The starting design is an 85-residue helical minibinder set against the regulatory protein RecX from Gammaproteobacteria. All structures and binding effects described here are computed; none has been measured.

Target sequence: MGMASDAEVRETAIRLLARREHSRRELAFKLDGRGFDREQVDPILDDLESRGLLSDVRFAEFFVRSRVSNGCGPLRIRAELRERGVEDGVIAGQLAEVDADWCELAAQVRRKRFGEPIPGEFKQRAKQMRFLQYRGFESEQIRAAVRGDEWD

Starting design: SEEEEKKKKRAAELIGQYDELAKIGKEIAKKDEFSEEDKATIASIVPQLKAIADELEQLAFELDDPELSQKIKKEYDDLIFDLAN

The binder's third helix lies along an arginine-rich surface of RecX. Its Phe81 sits in a pocket lined by target Phe59, Phe62, Phe63 and Ser66, while its Asp77, Asp78 and Asp82 form salt bridges with nearby arginines. On the second helix, binder Glu57 and Phe61 rest against target Phe131. In the loop after the first helix, binder Asp32 and Glu33 pair with target Arg15. This design is the first running best.

## Variant 1: Asp82→Glu

Asp82→Glu gives a binder predicted to be far poorer than the running best. On the third helix, the aspartate forms a salt bridge with target Arg20 and a backbone hydrogen bond with Arg19, close to the like charge of target Glu26. With glutamate, no reliable binding pose emerges. Since the charge is unchanged, the site may have little tolerance for a longer side chain.

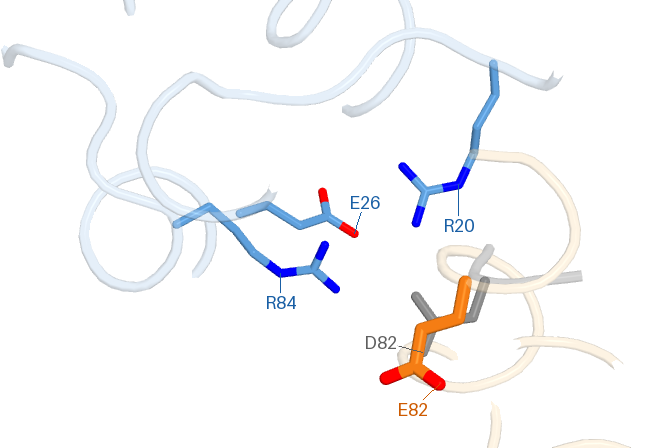
Asp82→Glu is overlaid on the earlier design's pose near Arg20, Glu26 and Arg84, with the old side chain gray, the new one orange and these target residues blue. Only one of the repeated predictions is pictured each time, with dashes for its possible hydrogen bonds; some don't hold up in repeat predictions, and the text doesn't count them.

## Variant 2: Ser69→Ala

The binder bearing Ser69→Ala is predicted to outperform the running best. The serine, on the third helix, has no lasting contact with RecX. Alanine lies against target Tyr134 and makes a backbone hydrogen bond with it. Binder Glu57 also gains packing and a hydrogen bond there, although binder Pro66 leaves the ring. A methyl group probably suits this aromatic surface better than a hydroxyl, which is costly to strip of water. The substitution is carried forward.

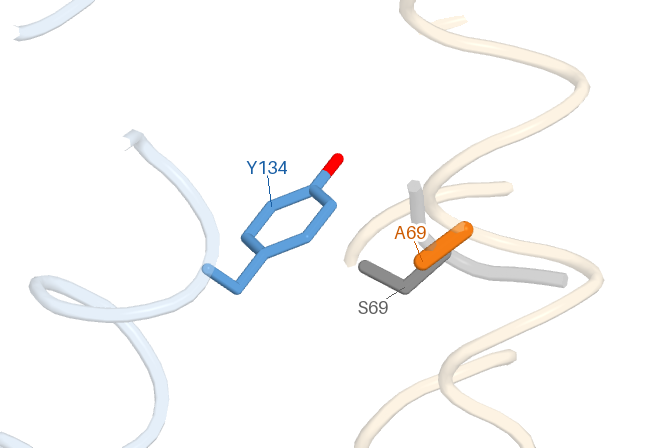
Ser69→Ala is shown beside target Tyr134.

## Variant 3: Glu33→Asp/Asp78→Lys

With Glu33→Asp/Asp78→Lys in place, the binder is expected to fall far below the running best. The shortened loop residue keeps its salt bridge to target Arg15 but no longer packs against it. On the third helix, Asp78 pairs with target Arg67 and Arg84, whereas lysine only grazes them. Placing a positive charge beside arginines is the likelier cause, though neither substitution is tested alone.

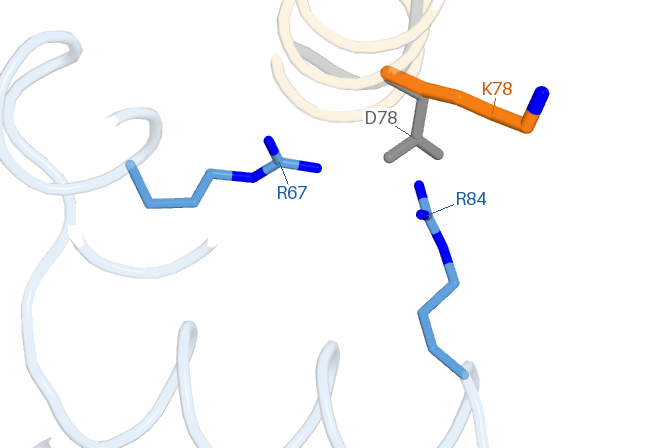
Asp78→Lys is shown with target Arg67 and Arg84.

## Variant 4: Asp54→Glu

Asp54→Glu registers as roughly neutral for predicted affinity. On the second helix, aspartate makes no consistent target contact, while the longer glutamate forms a salt bridge with target Lys112. The attraction may be offset by the cost of ordering flexible, hydrated side chains. Asp54 stays.

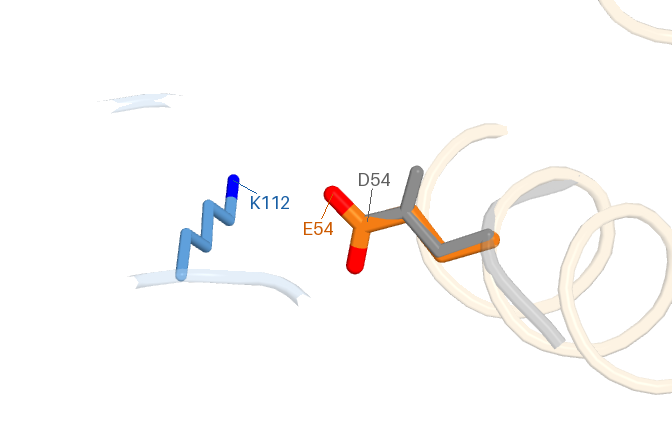
Asp54→Glu is shown next to target Lys112.

## Variant 5: Phe61→Tyr/Asp78→Asn

Phe61→Tyr/Asp78→Asn yields a much poorer predicted binder than the running best. Tyrosine retains the packing against target Phe131 and Tyr134 but loses Arg130. Asparagine still reaches target Arg67 and Arg84, with hydrogen bonds replacing salt bridges. The missing charge plausibly matters, but its effect cannot be separated from that of the tyrosine.

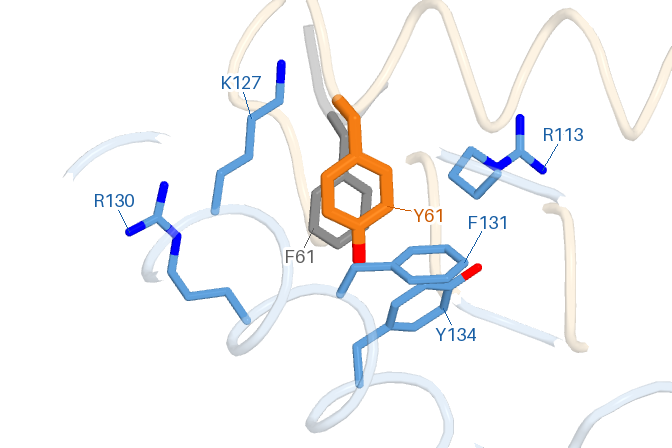
Phe61→Tyr is shown among target Arg113, Lys127, Arg130, Phe131 and Tyr134.

## Variant 6: Glu57→Asp/Asp77→Glu

The binder bearing Glu57→Asp/Asp77→Glu is computed to trail the running best by a wide margin. Glu57 touches target Phe131, hydrogen-bonds to Tyr134 and pairs with Arg135; aspartate exchanges all this for a backbone hydrogen bond with target Arg113. Binder Phe61 and Ala69 also lose Tyr134. The new Glu77 gains salt bridges to target Arg76 and Arg135 but gives up hydrogen bonds with Arg67 and Asn70. Both substitutions preserve charge, which suggests that reach matters at one or both sites.

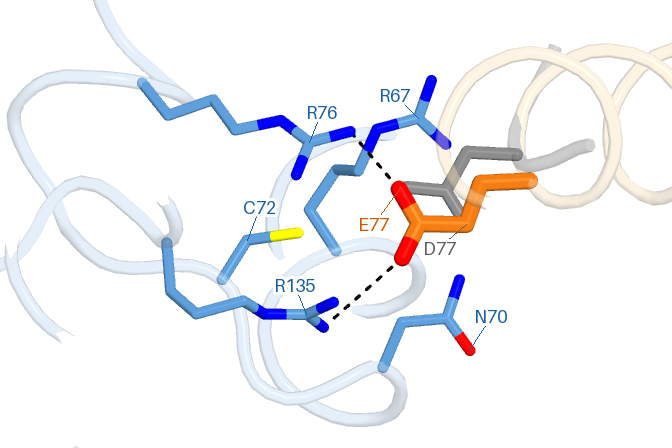
Asp77→Glu is shown with target Arg67, Asn70, Cys72, Arg76 and Arg135.

## Variant 7: Phe61→Leu/Phe81→Gln

With Phe61→Leu/Phe81→Gln in place, the binder is predicted to fare far worse than the running best. Binder Phe61 ordinarily lies against target Arg130, Phe131 and Tyr134, and binder Phe81 fills the phenylalanine-lined pocket. Without these rings the binder cannot be placed with confidence. Lost aromatic packing is a reasonable explanation, with each site's share unknown.

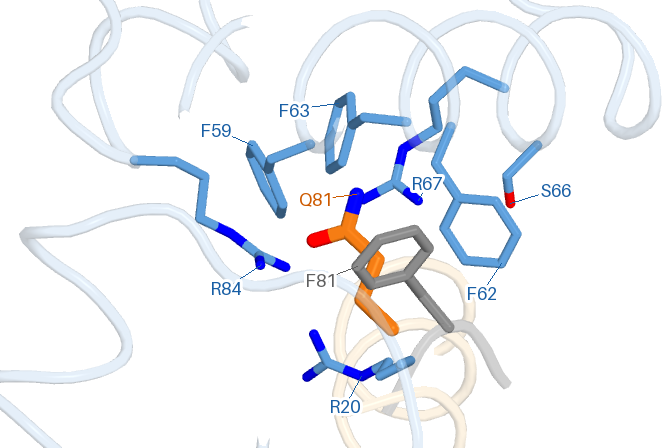
Phe81→Gln is overlaid on the earlier design's pose, near target Arg20, Phe59, Phe62, Phe63 and Ser66.

## Variant 8: Asp32→Ser/Glu57→Trp

Asp32→Ser/Glu57→Trp is flagged for a large loss of predicted affinity. The pair removes the loop carboxylate that engages target Arg15 and Arg34, along with the helical one that engages Arg135. No dependable pose remains to inspect. Lost charge, the bulk of tryptophan, or both may be responsible.

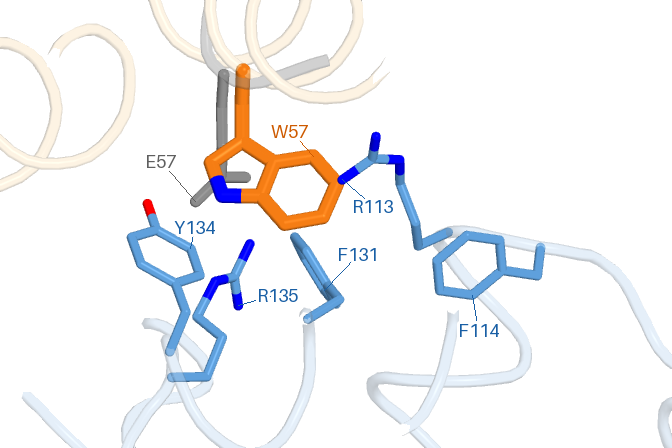
Glu57→Trp is overlaid on the earlier design's pose, near target Arg113, Phe114, Phe131, Tyr134 and Arg135.

## Variant 9: Phe81→His

Phe81→His makes for a poorer predicted binder than the running best. Histidine stays against target Phe59, Phe62 and Phe63 and adds hydrogen bonds to Arg20 and Glu26. It loses target Ser66, however, and binder Asp77 stops packing against target Asn70. The new bonds apparently fail to repay the cost of putting a smaller, more polar ring in a largely hydrophobic pocket.

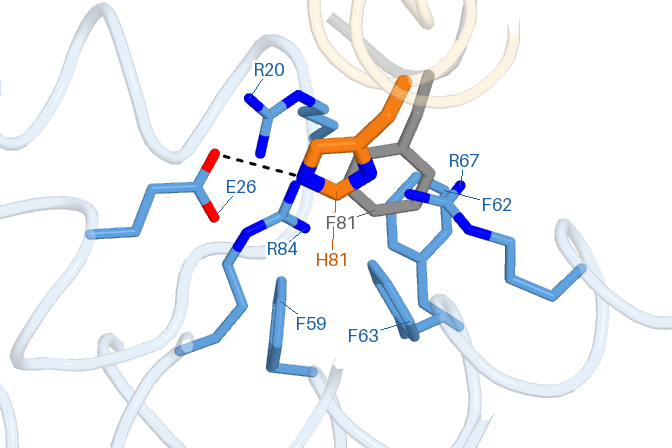
Phe81→His is shown with target Arg20, Glu26, Phe59, Phe62 and Phe63.

## Variant 10: Phe61→Tyr/Phe81→Tyr

The binder bearing Phe61→Tyr/Phe81→Tyr is expected to underperform the running best severely. Tyr61 keeps target Phe131 but trades Arg130 and Tyr134 for Phe114 and Lys127, and binder Ala69 loses its backbone hydrogen bond. Tyr81 loses target Phe62 and the backbone hydrogen bond with Arg20. Both rings remain aromatic, so an added hydroxyl seems poorly accommodated in at least one site.

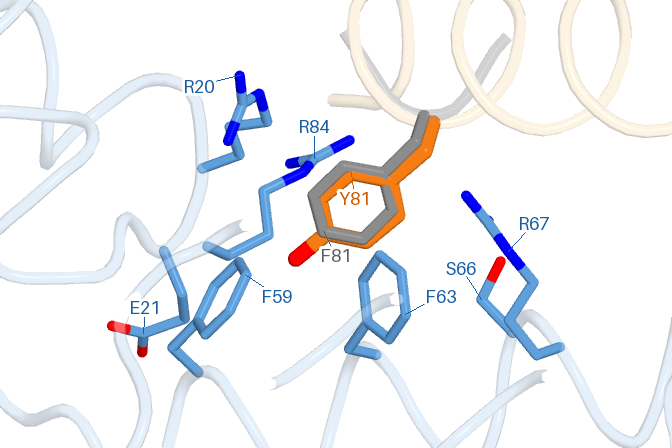
Phe81→Tyr is shown with target Arg20, Glu21, Phe59, Phe63 and Ser66.

## Variant 11: Asp77→Trp

With Asp77→Trp in place, the modelled binder underperforms the running best. Aspartate fits against target Arg67 and Asn70, with a backbone hydrogen bond to the former and a side-chain one to the latter. Tryptophan keeps only the packing against Asn70, and binder Lys73 loses its bond to that residue's backbone. Salt bridges appear elsewhere, but seemingly cannot replace this local polar network.

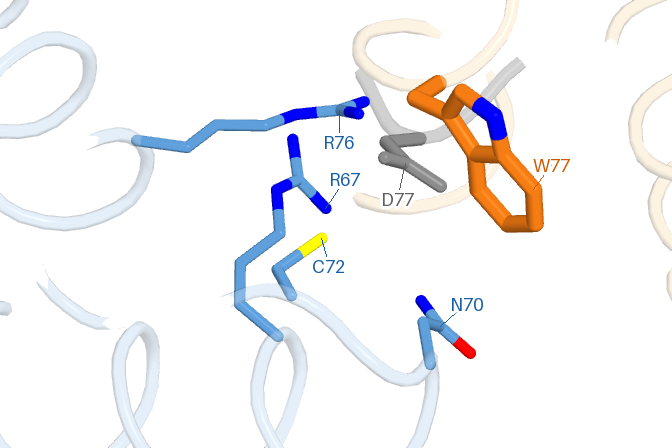
Asp77→Trp is shown with target Arg67, Asn70, Cys72 and Arg76.

## Variant 12: Asp77→Gln

Asp77→Gln registers as a loss of predicted affinity. Glutamine still touches target Arg67 and Asn70 but hydrogen-bonds to neither, and binder Lys73 again loses its bond to the target backbone. Together with the tryptophan result, this suggests that the site depends on the hydrogen bonding of a short carboxylate more than on contact alone.

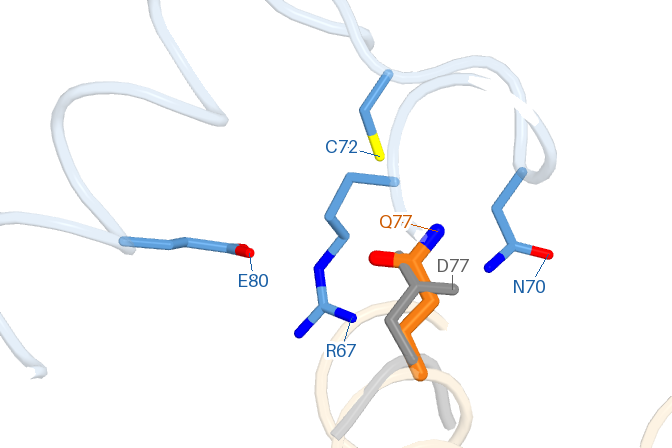
Asp77→Gln is shown with target Arg67, Asn70, Cys72 and Glu80.

## Variant 13: Gln70→Asn/Ala84→Ser

Gln70→Asn/Ala84→Ser gives a binder predicted to be better than the running best. Both original residues only brush RecX. On the third helix, the binder's new Asn70 hydrogen-bonds to target Arg76, while Ser84, near the binder's C terminus, makes a backbone hydrogen bond with target Arg19. Binder Lys74 gains packing against target Glu80, although binder Lys31 and Phe81 lose backbone hydrogen bonds. The new polar contacts may explain the gain, but neither substitution can be credited alone. Both are carried forward.

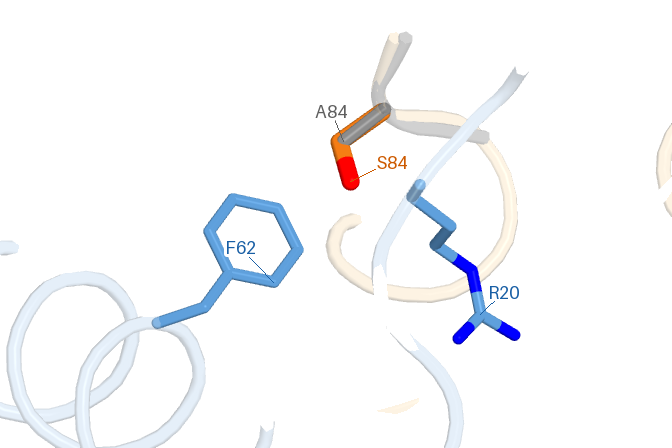
Ala84→Ser is shown near target Arg20 and Phe62.

## Variant 14: Phe61→Tyr/Leu83→Tyr

The binder bearing Phe61→Tyr/Leu83→Tyr is predicted to fall far short of the running best. Tyr61 leaves target Tyr134 for Phe114 and Lys127, and binder Glu57 loses its hold on target Phe131 and Tyr134. At the end of the third helix, Leu83 skims target Arg19, while tyrosine finds no stable partner. Every variant containing Tyr61 fares badly, which casts suspicion on it without isolating its effect.

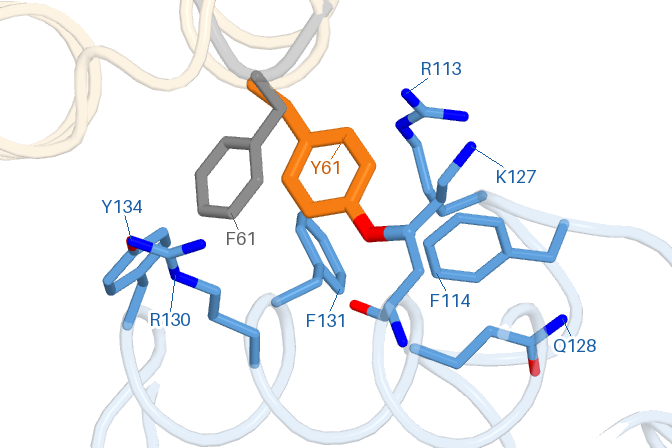
Phe61→Tyr is shown among target Phe114, Lys127, Arg130, Phe131 and Tyr134.

## Variant 15: Glu57→Asn

With Glu57→Asn in place, the binder is computed to be far worse than the running best. Like aspartate before it, asparagine makes a backbone hydrogen bond with target Arg113 and abandons Phe131, Tyr134 and Arg135. Binder Phe61 loses its packing against Tyr134, and binder Ala69 its hydrogen bond. Glutamate thus appears to organize the whole patch, using both its length and its charge.

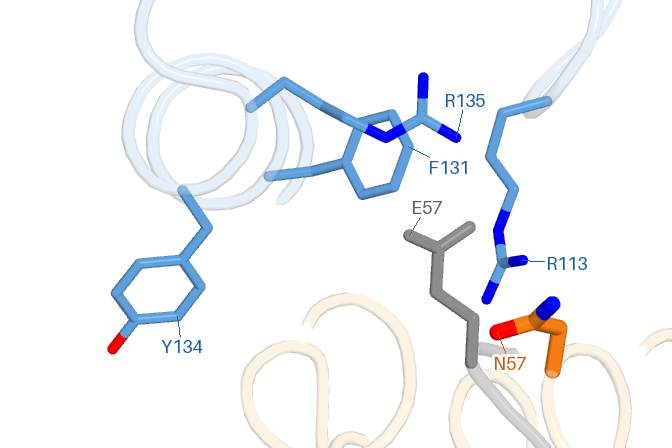
Glu57→Asn is shown with target Arg113, Phe131, Tyr134 and Arg135.

## Variant 16: Asp32→Glu

Asp32→Glu registers little change in predicted affinity. Glutamate preserves the salt bridges with target Arg15 and Arg34 and adds packing against Leu16 and Arg34. The loop may absorb the extra length more readily than a helical site could, but the added contact brings no evident benefit. Asp32 stays.

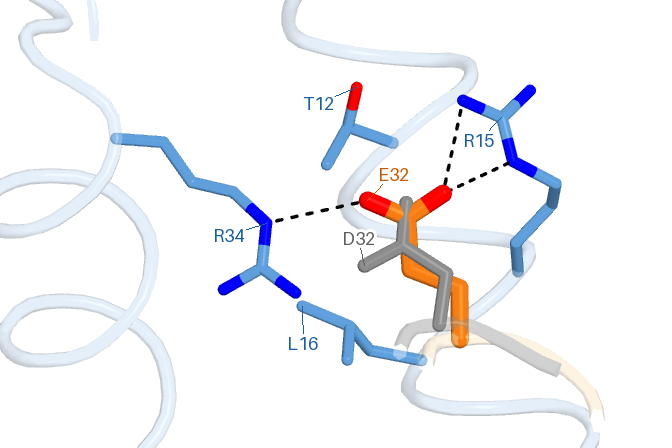
Asp32→Glu is shown with target Thr12, Arg15, Leu16 and Arg34.

## Variant 17: Glu57→Val

Glu57→Val produces a poorer predicted binder than the running best. Valine still rests against target Tyr134, but loses the hydrogen bond to it, the contact with Phe131 and the salt bridge with Arg135. The setback is smaller than with asparagine, perhaps because some nonpolar contact with the tyrosine survives.

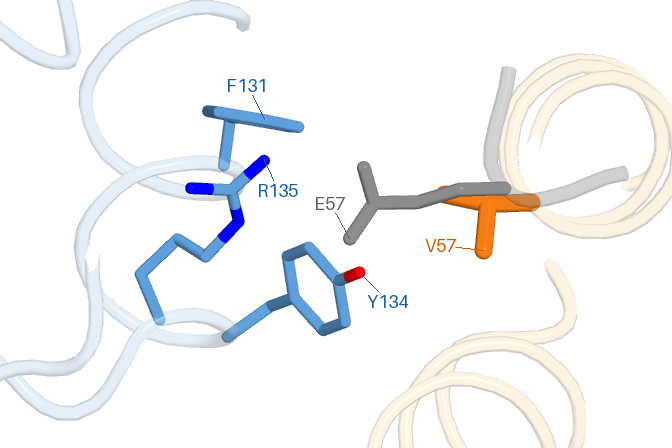
Glu57→Val is shown with target Phe131, Tyr134 and Arg135.

## Variant 18: Ala29→Gly

The binder bearing Ala29→Gly is expected to perform like the running best. Either residue at this first-helix position makes only glancing contact with target Arg19, so the methyl group probably contributes little to recognition. Ala29 stays.

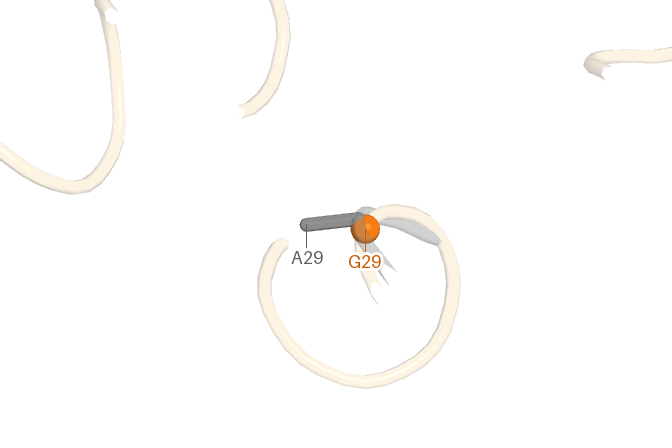
Ala29→Gly is shown with no target residue near enough to draw.

## The resulting design

The best design overall carries Ser69→Ala/Gln70→Asn/Ala84→Ser. It is predicted to be a far better binder than the starting design, and its interface is modelled with confidence.

Final design: SEEEEKKKKRAAELIGQYDELAKIGKEIAKKDEFSEEDKATIASIVPQLKAIADELEQLAFELDDPELANKIKKEYDDLIFDLSN

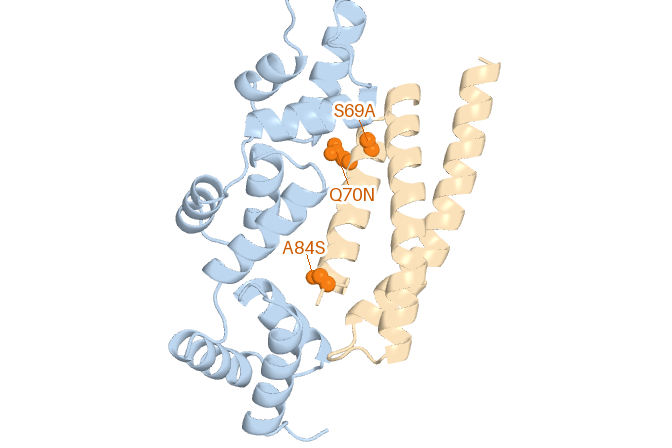
The whole final complex is shown with the target pale blue, the binder pale orange and the side chains that differ from the start as orange spheres.

## What RecX wants from a binder

The predictions favor aromatic anchors flanked by acids of the proper length. Single substitutions support phenylalanine at binder position 81 for the pocket of target Phe59, Phe62 and Phe63; glutamate at 57 to span target Phe131, Tyr134 and Arg135; and aspartates at 77 and 82 to meet target Asn70 and Arg20, respectively. Binder Phe61 and Asp78 also look worth keeping, though that evidence comes only from paired substitutions.

Around this core, the predictions favor small residues that engage the target from previously idle positions: alanine at 69 against target Tyr134, and asparagine at 70 together with serine at 84 beside target arginines. Binder positions 32 and 54 accept either acid, and 29 accepts glycine.

The changes to avoid are more polar replacements for the phenylalanine anchors, loss or reversal of charge at the central acids, and changes in those acids' length. An extra salt bridge or hydrogen bond does not by itself improve predicted binding, especially when it comes at the expense of the packing around target Tyr134 or in the phenylalanine-lined pocket.